Mutating a minibinder against a Bacillus PRD domain protein

The starting design is a 77-residue minibinder that lays two helices across a largely helical face of its target, a PRD domain-containing protein from the Bacillus cereus group. Its first helix offers positive charges to an acidic target loop, while its second supplies most of the hydrophobic packing.

Target sequence: MIQEKLVVLRDSNTIDESVYGYAQATISLLKNNNIIKEDDEADGFITHLAMATERQRKGEAVDPMDSLVAEQIELDPNAKQAKQQWAEIAELSPISFHENELNFLYLHIITLLSNR

Starting design: MEEEEEEVLTEEEVEEVRKRMIERAKRQALKQYKYYIKNYQENKISKETAALVLEILEEEMDQFIKSMIKFIIKKLQ

A model of the two together, with the target as the first chain:
Amino acid sequence: MIQEKLVVLRDSNTIDESVYGYAQATISLLKNNNIIKEDDEADGFITHLAMATERQRKGEAVDPMDSLVAEQIELDPNAKQAKQQWAEIAELSPISFHENELNFLYLHIITLLSNR
Amino acid sequence: MEEEEEEVLTEEEVEEVRKRMIERAKRQALKQYKYYIKNYQENKISKETAALVLEILEEEMDQFIKSMIKFIIKKLQ
Repeated sequence: MIQEKLVVLRDSNTIDESVYGYAQATISLLKNNNIIKEDDEADGFITHLAMATERQRKGEAVDPMDSLVAEQIELDPNAKQAKQQWAEIAELSPISFHENELNFLYLHIITLLSNR
Repeated sequence: MEEEEEEVLTEEEVEEVRKRMIERAKRQALKQYKYYIKNYQENKISKETAALVLEILEEEMDQFIKSMIKFIIKKLQ
């Protein structure tokens, strides 16, 4: 499922080889950290990550997350762990993410952590 | 005093967040449609490939909107 999606996204030039490799490395990292057991558990997060990375490479701005949602993310019990996981994921990235992307990424990771 | 500022959300706040999230999703969906339709029209991707990519992106957006709504509803007081 996620592996087929990544191939379609790459073959359609929606993402390039560097973003494809980043998505694959992130899947491996999540498995190595026991955040997921199988690739498809991170389907939504990895799809979002690949698209967000490509947006940054194209210089496309994203609207910030709603401030009330962002505040609730900050207060979530898994927020600290999600930010720690994101720091490792961000180190793999070919680009630096605009601050407006971060809360969406944190929410995805919070969701992965809550599903364990 | 009738209202104190707290870290919980009212029903009105939840509904307004939901409306803003849906409007944001509509803008993103339109941008994606325009981009991939243009790529198809310029022969950069096949019709079948454009349909697959748009389906992938629409599914991701739908799943994420549902997750955000579920997350925010948990904050209702």

Every structure and outcome here comes from computation, and none has been checked in the laboratory. Each step mutates the best design so far, and its mutations carry forward only where stated.

Q: Step 1 makes E7K, V17K, R20F and Y35E. The original residues meet the target's Leu75, Leu68, Asp66 and Lys58, respectively. Does this compromise recognition of the target?

A: Yes, predicted recognition suffers. The binder cannot be placed reliably, so the cause is uncertain, though phenylalanine cannot replace arginine's salt bridge to target Asp66.

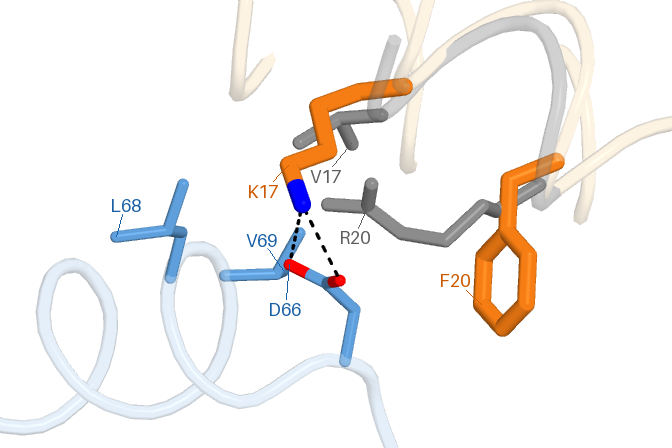
V17K and R20F near target Asp66, Leu68 and Val69, with old side chains gray, new ones orange and target residues blue. Only one of the repeated predictions is pictured each time, with dashes for its possible hydrogen bonds; a bond that most other predictions lack is treated as absent in the text.

Q: Step 2 makes E7G, where a loop glutamate rests on target Leu75, near the negative charge of target Glu71. Is the variant expected to keep, gain or lose binding?

A: It is expected to gain, and E7G is kept. Glycine makes no lasting contact, but removing the acid probably relieves repulsion. Elsewhere, binder Lys31 gains a salt bridge to target Asp63.

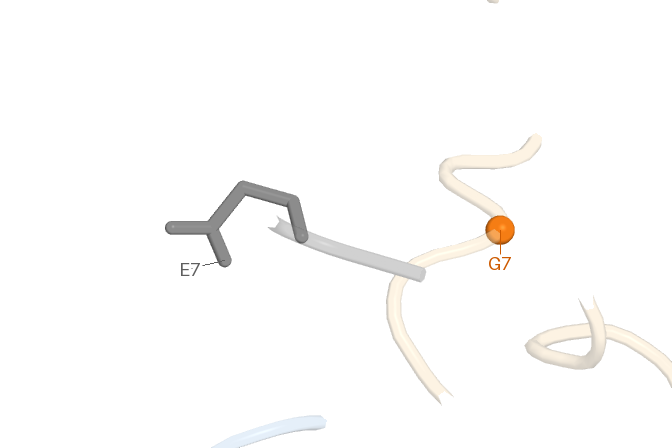
E7G, with the old binder overlaid on the new pose and no target residue near enough to draw.

Q: Step 3 makes M68Q in the second helix, where methionine lies against target Phe104 and Leu107. Would this variant outcompete the best design so far?

A: No, it is predicted to lose. Glutamine reaches the same residues, but its polar amide may suit this hydrophobic patch less well in the present surroundings.

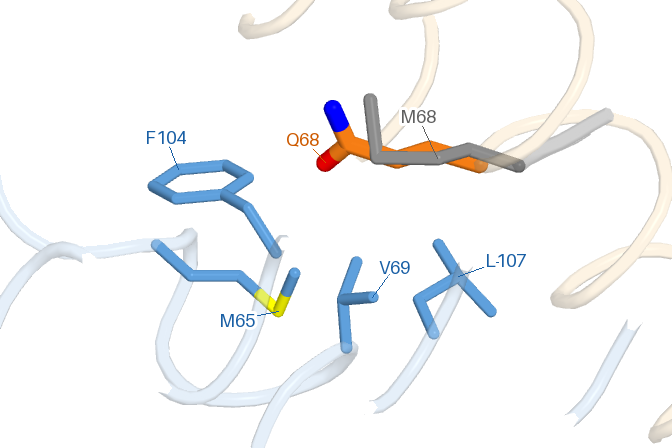
M68Q beside target Met65, Val69, Phe104 and Leu107.

Q: Step 4 makes L9M, Y35K, L57I and K75T. Binder Leu9 touches target Leu68 and Gln72, the tyrosine meets target Arg55 and Glu60, binder Leu57 covers target Met51, and the lysine pairs with target Asp76. What's the binding verdict?

A: Unfavorable: much weaker predicted binding. Methionine and isoleucine retain their partners. The new lysine pairs with target Glu60 but approaches the like charge of target Lys58, and threonine loses the salt bridge to target Asp76. Either charge effect could contribute.

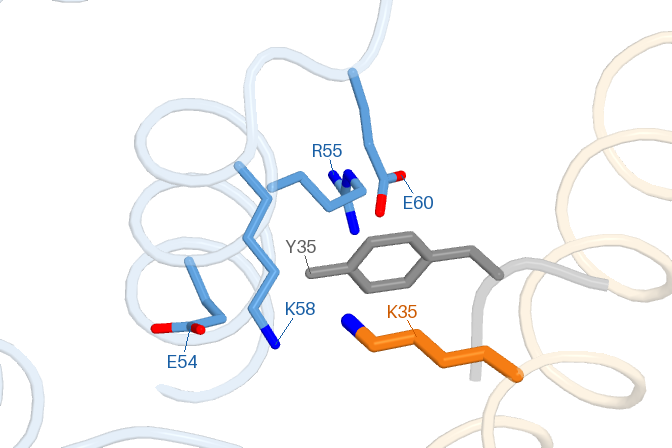
Y35K among target Glu54, Arg55, Lys58 and Glu60.

Q: Step 5 makes V17A, shortening a first-helix side chain that leans on target Leu68. Does this compromise recognition?

A: No, predicted recognition improves, and V17A carries forward. Alanine only grazes target Asp66, Leu68 and Val69, while binder Glu13 and Ile72 now reach that leucine. The smaller side chain may let its neighbors settle closer.

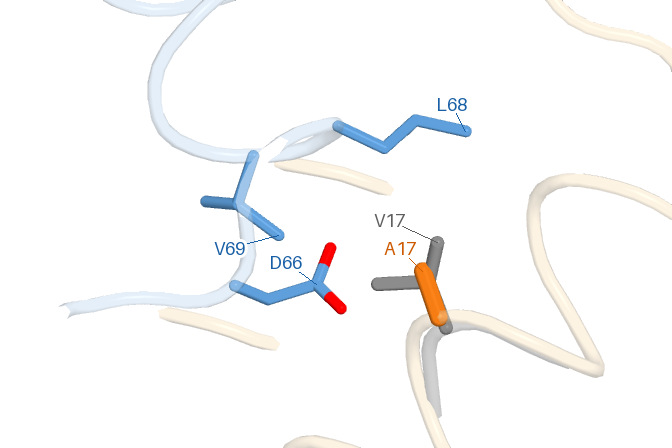
V17A next to target Asp66, Leu68 and Val69.

Q: Step 6 makes K75R. The lysine lies along target Gln72 and forms a salt bridge with target Asp76. Should we expect binding to hold, rise or fall?

A: It is predicted to fall. Arginine keeps both interactions, so the local contacts do not explain the result. Farther off, binder Tyr36 loses its packing with target Met51.

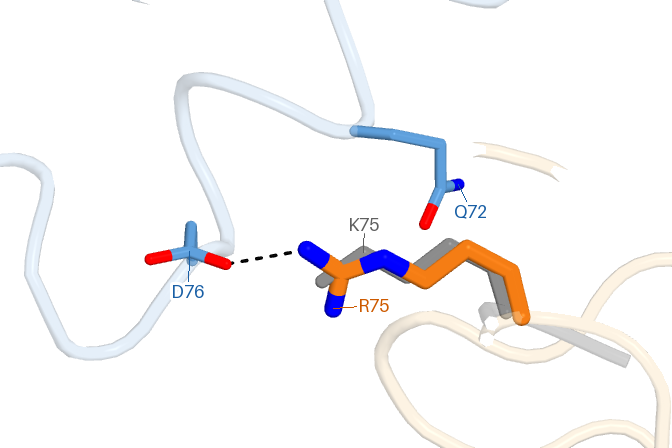
K75R with target Gln72 and Asp76.

Q: Step 7 makes L9W and E60K. The leucine contacts target Leu68 and Gln72, while the glutamate sits against target Thr47 and hydrogen-bonds to target His48. Would this variant beat the best design so far?

A: No, it is predicted to lose by a wide margin. No dependable bound arrangement emerges. Reversing the charge beside target His48 is a plausible cause, but so is the bulk of tryptophan.

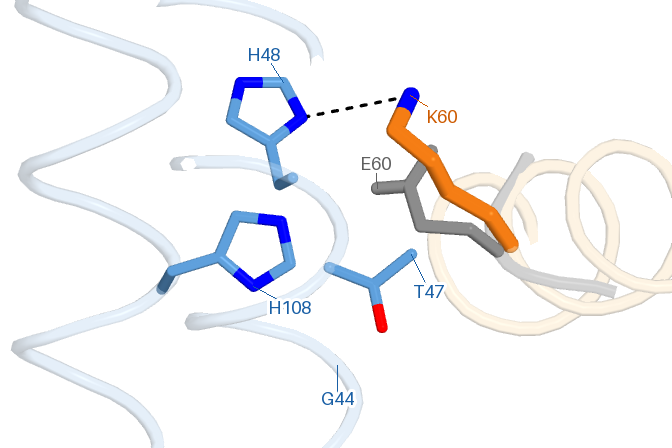
E60K near target Gly44, Thr47, His48 and His108.

Q: Step 8 makes K31Q and F71L. The lysine now only brushes target Asp63, whereas the phenylalanine nestles among target Val69, Gln72, Ile73, Asp76 and Leu107. What's the verdict on this pair?

A: Unfavorable: far weaker computed binding. The binder's position becomes uncertain. Leucine may fill the ring's space poorly, although its effect cannot be separated from the lost lysine charge.

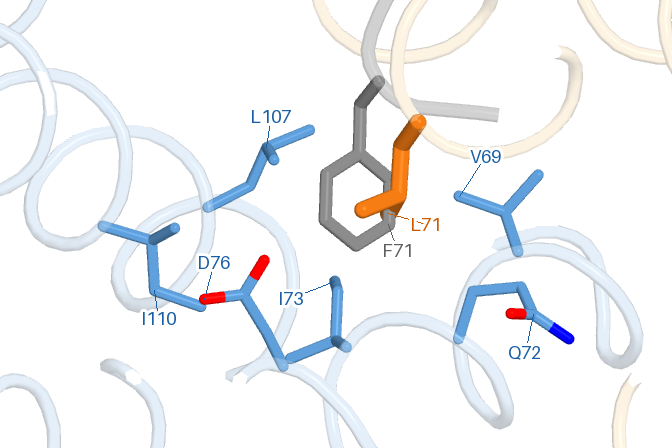
F71L amid target Val69, Gln72, Ile73, Asp76, Leu107 and Ile110.

Q: Step 9 makes R20K, R24Y, Q32Y and F71Y. Binder Arg20 pairs with target Asp66, and binder Arg24 hydrogen-bonds to the target backbone at Asp63 and Pro64. The glutamine skims target Arg55, and the phenylalanine occupies the pocket by target Val69 and Ile73. Is recognition compromised?

A: Yes, severely, in the prediction. Lysine preserves the salt bridge, and binder Tyr32 hydrogen-bonds to target Arg55. However, binder Tyr24 loses the backbone bonds, and binder Tyr71 trades packing with target Val69 and Ile73 for hydrogen bonds to target Gln72 and Asp76. The new bonds apparently do not repay those losses.

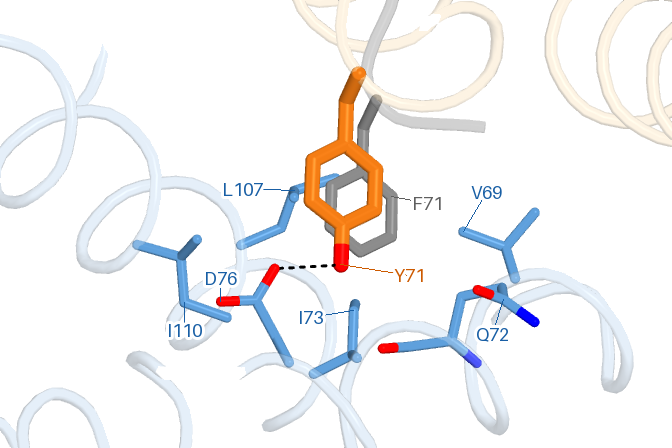
F71Y with target Val69, Gln72, Ile73, Asp76 and Leu107.

Q: Step 10 makes E5Q, Y35W, Y40E and I45V. Binder Glu5 and Tyr40 lightly touch target Pro77 and Thr14, respectively. Binder Tyr35 rests on target Lys58 and Glu60, and the isoleucine on target Ser12. Is binding likely to be kept, gained or lost?

A: It is predicted to stay about level, so these mutations are dropped. Tryptophan spreads onto target Thr14, Met51 and Glu54, valine retains its contact, and the other new residues find no stable partner. Binder Tyr36 loses target Thr14 and Met51, so tryptophan may simply take over a neighbor's surface.

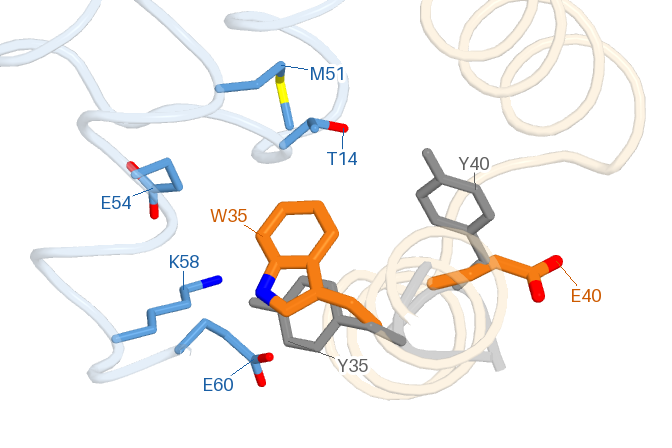
Y35W and Y40E near target Thr14, Met51, Glu54, Lys58 and Glu60.

Q: Step 11 makes F64L, S67I, M68Q and I73E. The phenylalanine and methionine share target Phe104 and Leu107, with the former also reaching target His108. The serine grazes target Thr111, and binder Ile73 has no regular partner. Would this variant outcompete the best design so far?

A: Yes, it is predicted to, and all four mutations stay. Binder Leu64 meets target His48 and Phe104, while binder Ile67 takes over target Leu107 and His108. Glutamine adds target Met65 to methionine's partners, and the glutamate makes no lasting contact. Since M68Q alone is unfavorable, the accompanying mutations probably outweigh or accommodate it, though none can be credited individually.

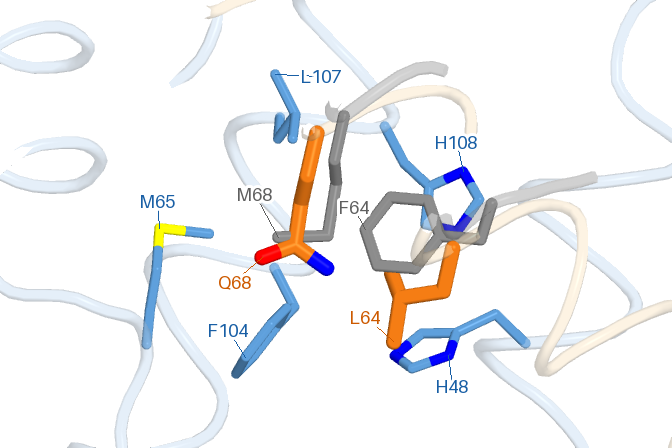
F64L and M68Q against target His48, Met65, Phe104, Leu107 and His108.

Q: Step 12 makes L9H, replacing the loop leucine that covers target Leu68 and Gln72. What's the binding verdict?

A: Unfavorable: weaker predicted binding. Histidine keeps target Leu68 and hydrogen-bonds to target Glu71, but leaves target Gln72. A polar bond that competes with water may be worth less than leucine's packing.

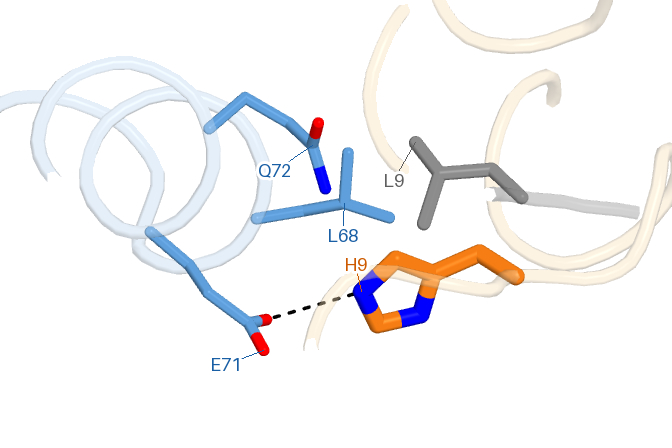
L9H beside target Leu68, Glu71 and Gln72.

Q: Step 13 makes A17I and E60L. The alanine skims target Asp66 and Leu68, while the glutamate hydrogen-bonds to target His48 and now pairs with target Arg55. Does this compromise recognition?

A: Yes, modelled recognition declines. Isoleucine packs more fully against alanine's neighbors, and leucine contacts target Thr47, His48 and Met51 without either polar interaction. Those lost bonds may matter, as may renewed bulk where shrinking helped earlier.

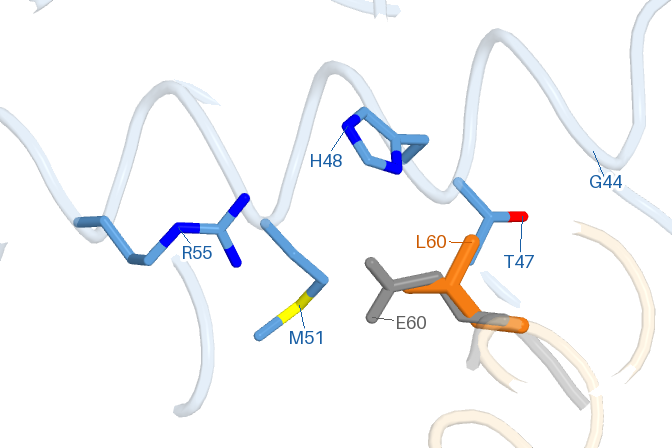
E60L among target Thr47, His48, Met51 and Arg55.

Q: Step 14 makes R20E, M21H, K31L and Y40W. The arginine and lysine form salt bridges with target Asp66 and Asp63, respectively. The methionine touches target Val69, and the tyrosine hydrogen-bonds to target Thr14. Should this variant keep, gain or lose binding?

A: It is expected to lose a great deal. The binder shifts and both salt bridges disappear. Histidine hydrogen-bonds to target Asp66, while tryptophan finds no steady partner. Stripping positive charge opposite the acidic loop is a likely cause.

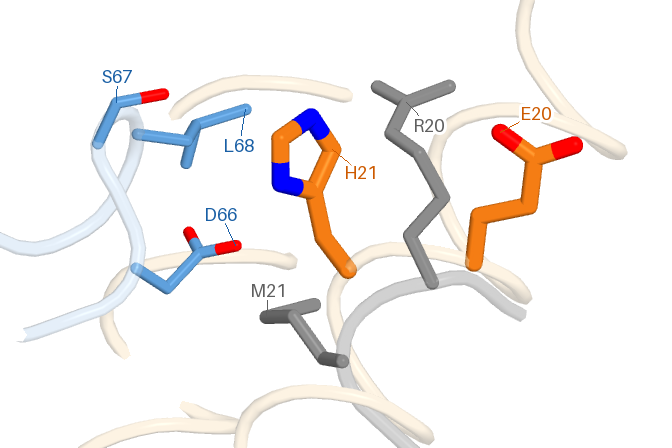
M21H and R20E near target Asp66, Ser67 and Leu68, with the old binder overlaid on the new pose.

Q: Step 15 makes Y36D. The tyrosine spans target Thr14, Met51 and Arg55, hydrogen-bonding to the last. Would the variant win against the best design so far?

A: No, it is predicted to fall far behind. Aspartate still touches target Met51 and forms a salt bridge with target Arg55, but the binder moves and its Leu9 loses its packing. The broad ring probably helps seat the binder in a way a short acid cannot.

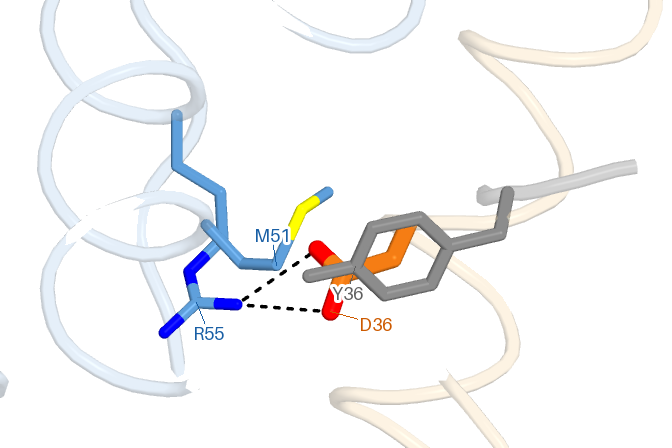
Y36D by target Met51 and Arg55, with the old binder overlaid on the new pose.

Q: Step 16 makes R27K, where arginine forms a salt bridge with target Asp63. What's the verdict here?

A: Indifferent: no real predicted change, and arginine stays. Lysine loses the bridge, which may be dispensable because binder Arg24 and Lys31 also engage that aspartate.

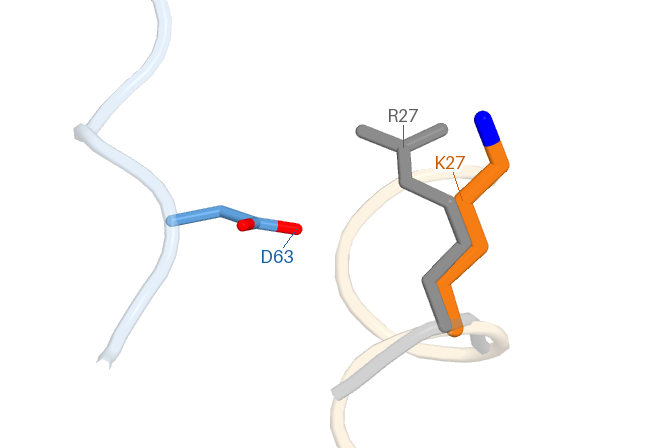
R27K near target Asp63.

Q: Step 17 makes L57M and F71M. The leucine lies on target Met51, and the phenylalanine fills the pocket lined by target Val69, Ile73 and Leu107. Does this impair recognition?

A: No, predicted recognition is essentially unaffected, and the pair is not adopted. Binder Met57 keeps the same partner, while binder Met71 gives up target Val69 and Ile73 but reaches target Ile110. A long, flexible hydrophobic chain seems a workable substitute for the ring.

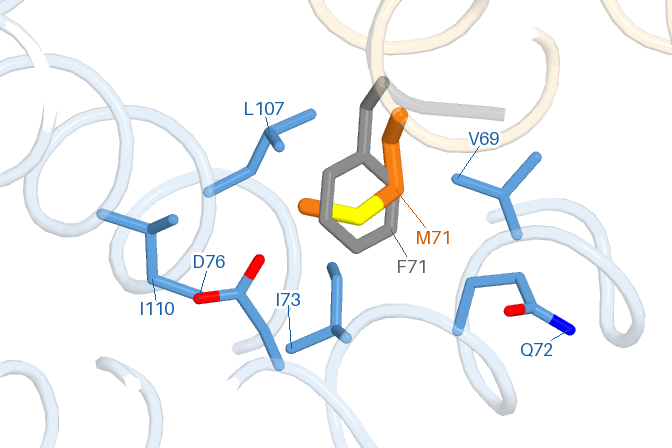
F71M among target Val69, Gln72, Ile73, Asp76, Leu107 and Ile110.

Q: Step 18 makes K31R and Y40L. The lysine pairs with target Asp63, and the tyrosine hydrogen-bonds to target Thr14. Is binding expected to hold, strengthen or weaken?

A: It is expected to strengthen, and both mutations are retained. Arginine keeps the salt bridge and adds packing against target Ala61, while leucine only brushes target Thr14. Arginine's extra reach is a plausible explanation, but neither mutation is tested alone.

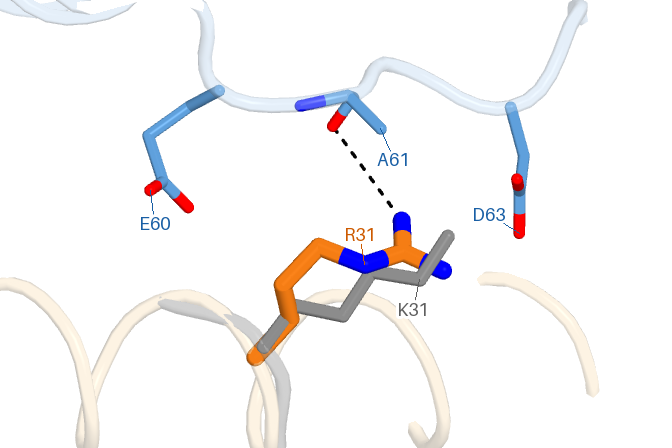
K31R beside target Glu60, Ala61 and Asp63.

Q: Step 19 makes E59F and E60Q. Binder Glu59 pairs with target Lys5, and binder Glu60 bonds to target His48 and Arg55. Would this variant outcompete the best design so far?

A: Plausibly not; they are predicted to be evenly matched, so both glutamates stay. Phenylalanine lies across target Lys5, Asp43, Gly44 and Thr47, and glutamine preserves the hydrogen bond to target His48. The added packing may offset the lost salt bridges.

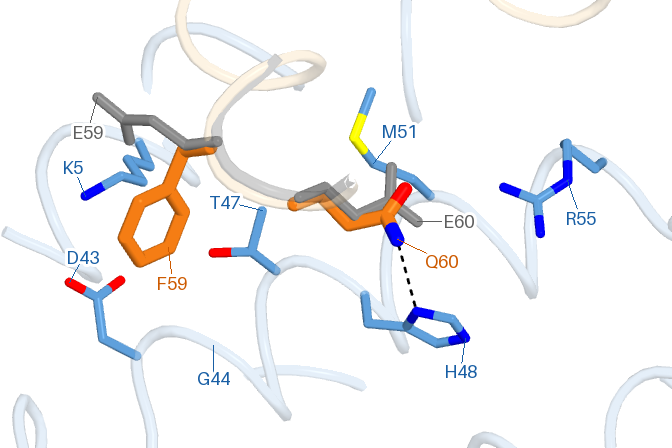
E60Q and E59F with target Lys5, Asp43, Thr47, His48 and Arg55.

The best design overall carries E7G, V17A, K31R, Y40L, F64L, S67I, M68Q and I73E. It is predicted to bind far better than the start, with a confidently modelled interface.

Final design: MEEEEEGVLTEEEVEEARKRMIERAKRQALRQYKYYIKNLQENKISKETAALVLEILEEEMDQLIKIQIKFIEKKLQ

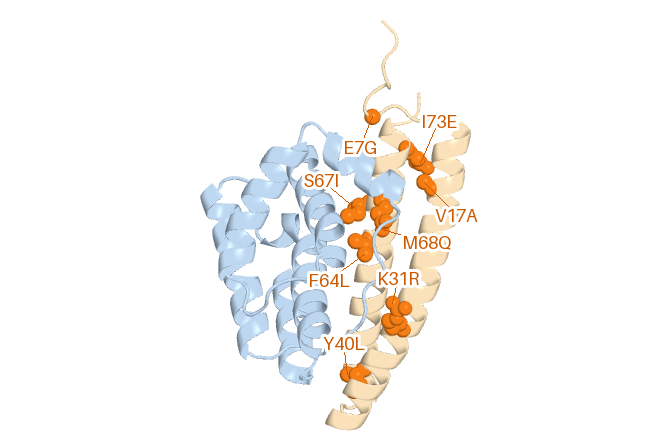
The final complex, with the target pale blue, the binder pale orange and side chains that differ from the start as orange spheres.

Along the binder's first helix, the predictions favor positive side chains at positions 20, 24 and 31, facing the target loop around Asp63 and Asp66. They also favor a small residue at binder position 17 and tyrosine at 36, the latter against target Met51 and Arg55. In the preceding loop, they prefer leucine at 9, and glycine over glutamate at 7.

On the second helix, they favor hydrophobic side chains at 64 and 67 over target Phe104, Leu107 and His108, with phenylalanine or perhaps methionine at binder position 71. Binder position 60 appears to need glutamate or glutamine to hydrogen-bond with target His48, and binder position 75 does best with lysine opposite target Asp76. The predictions argue against placing acids opposite the acidic loop, and against trading well-seated packing at binder positions 9, 36 or 71 for an extra hydrogen bond or salt bridge.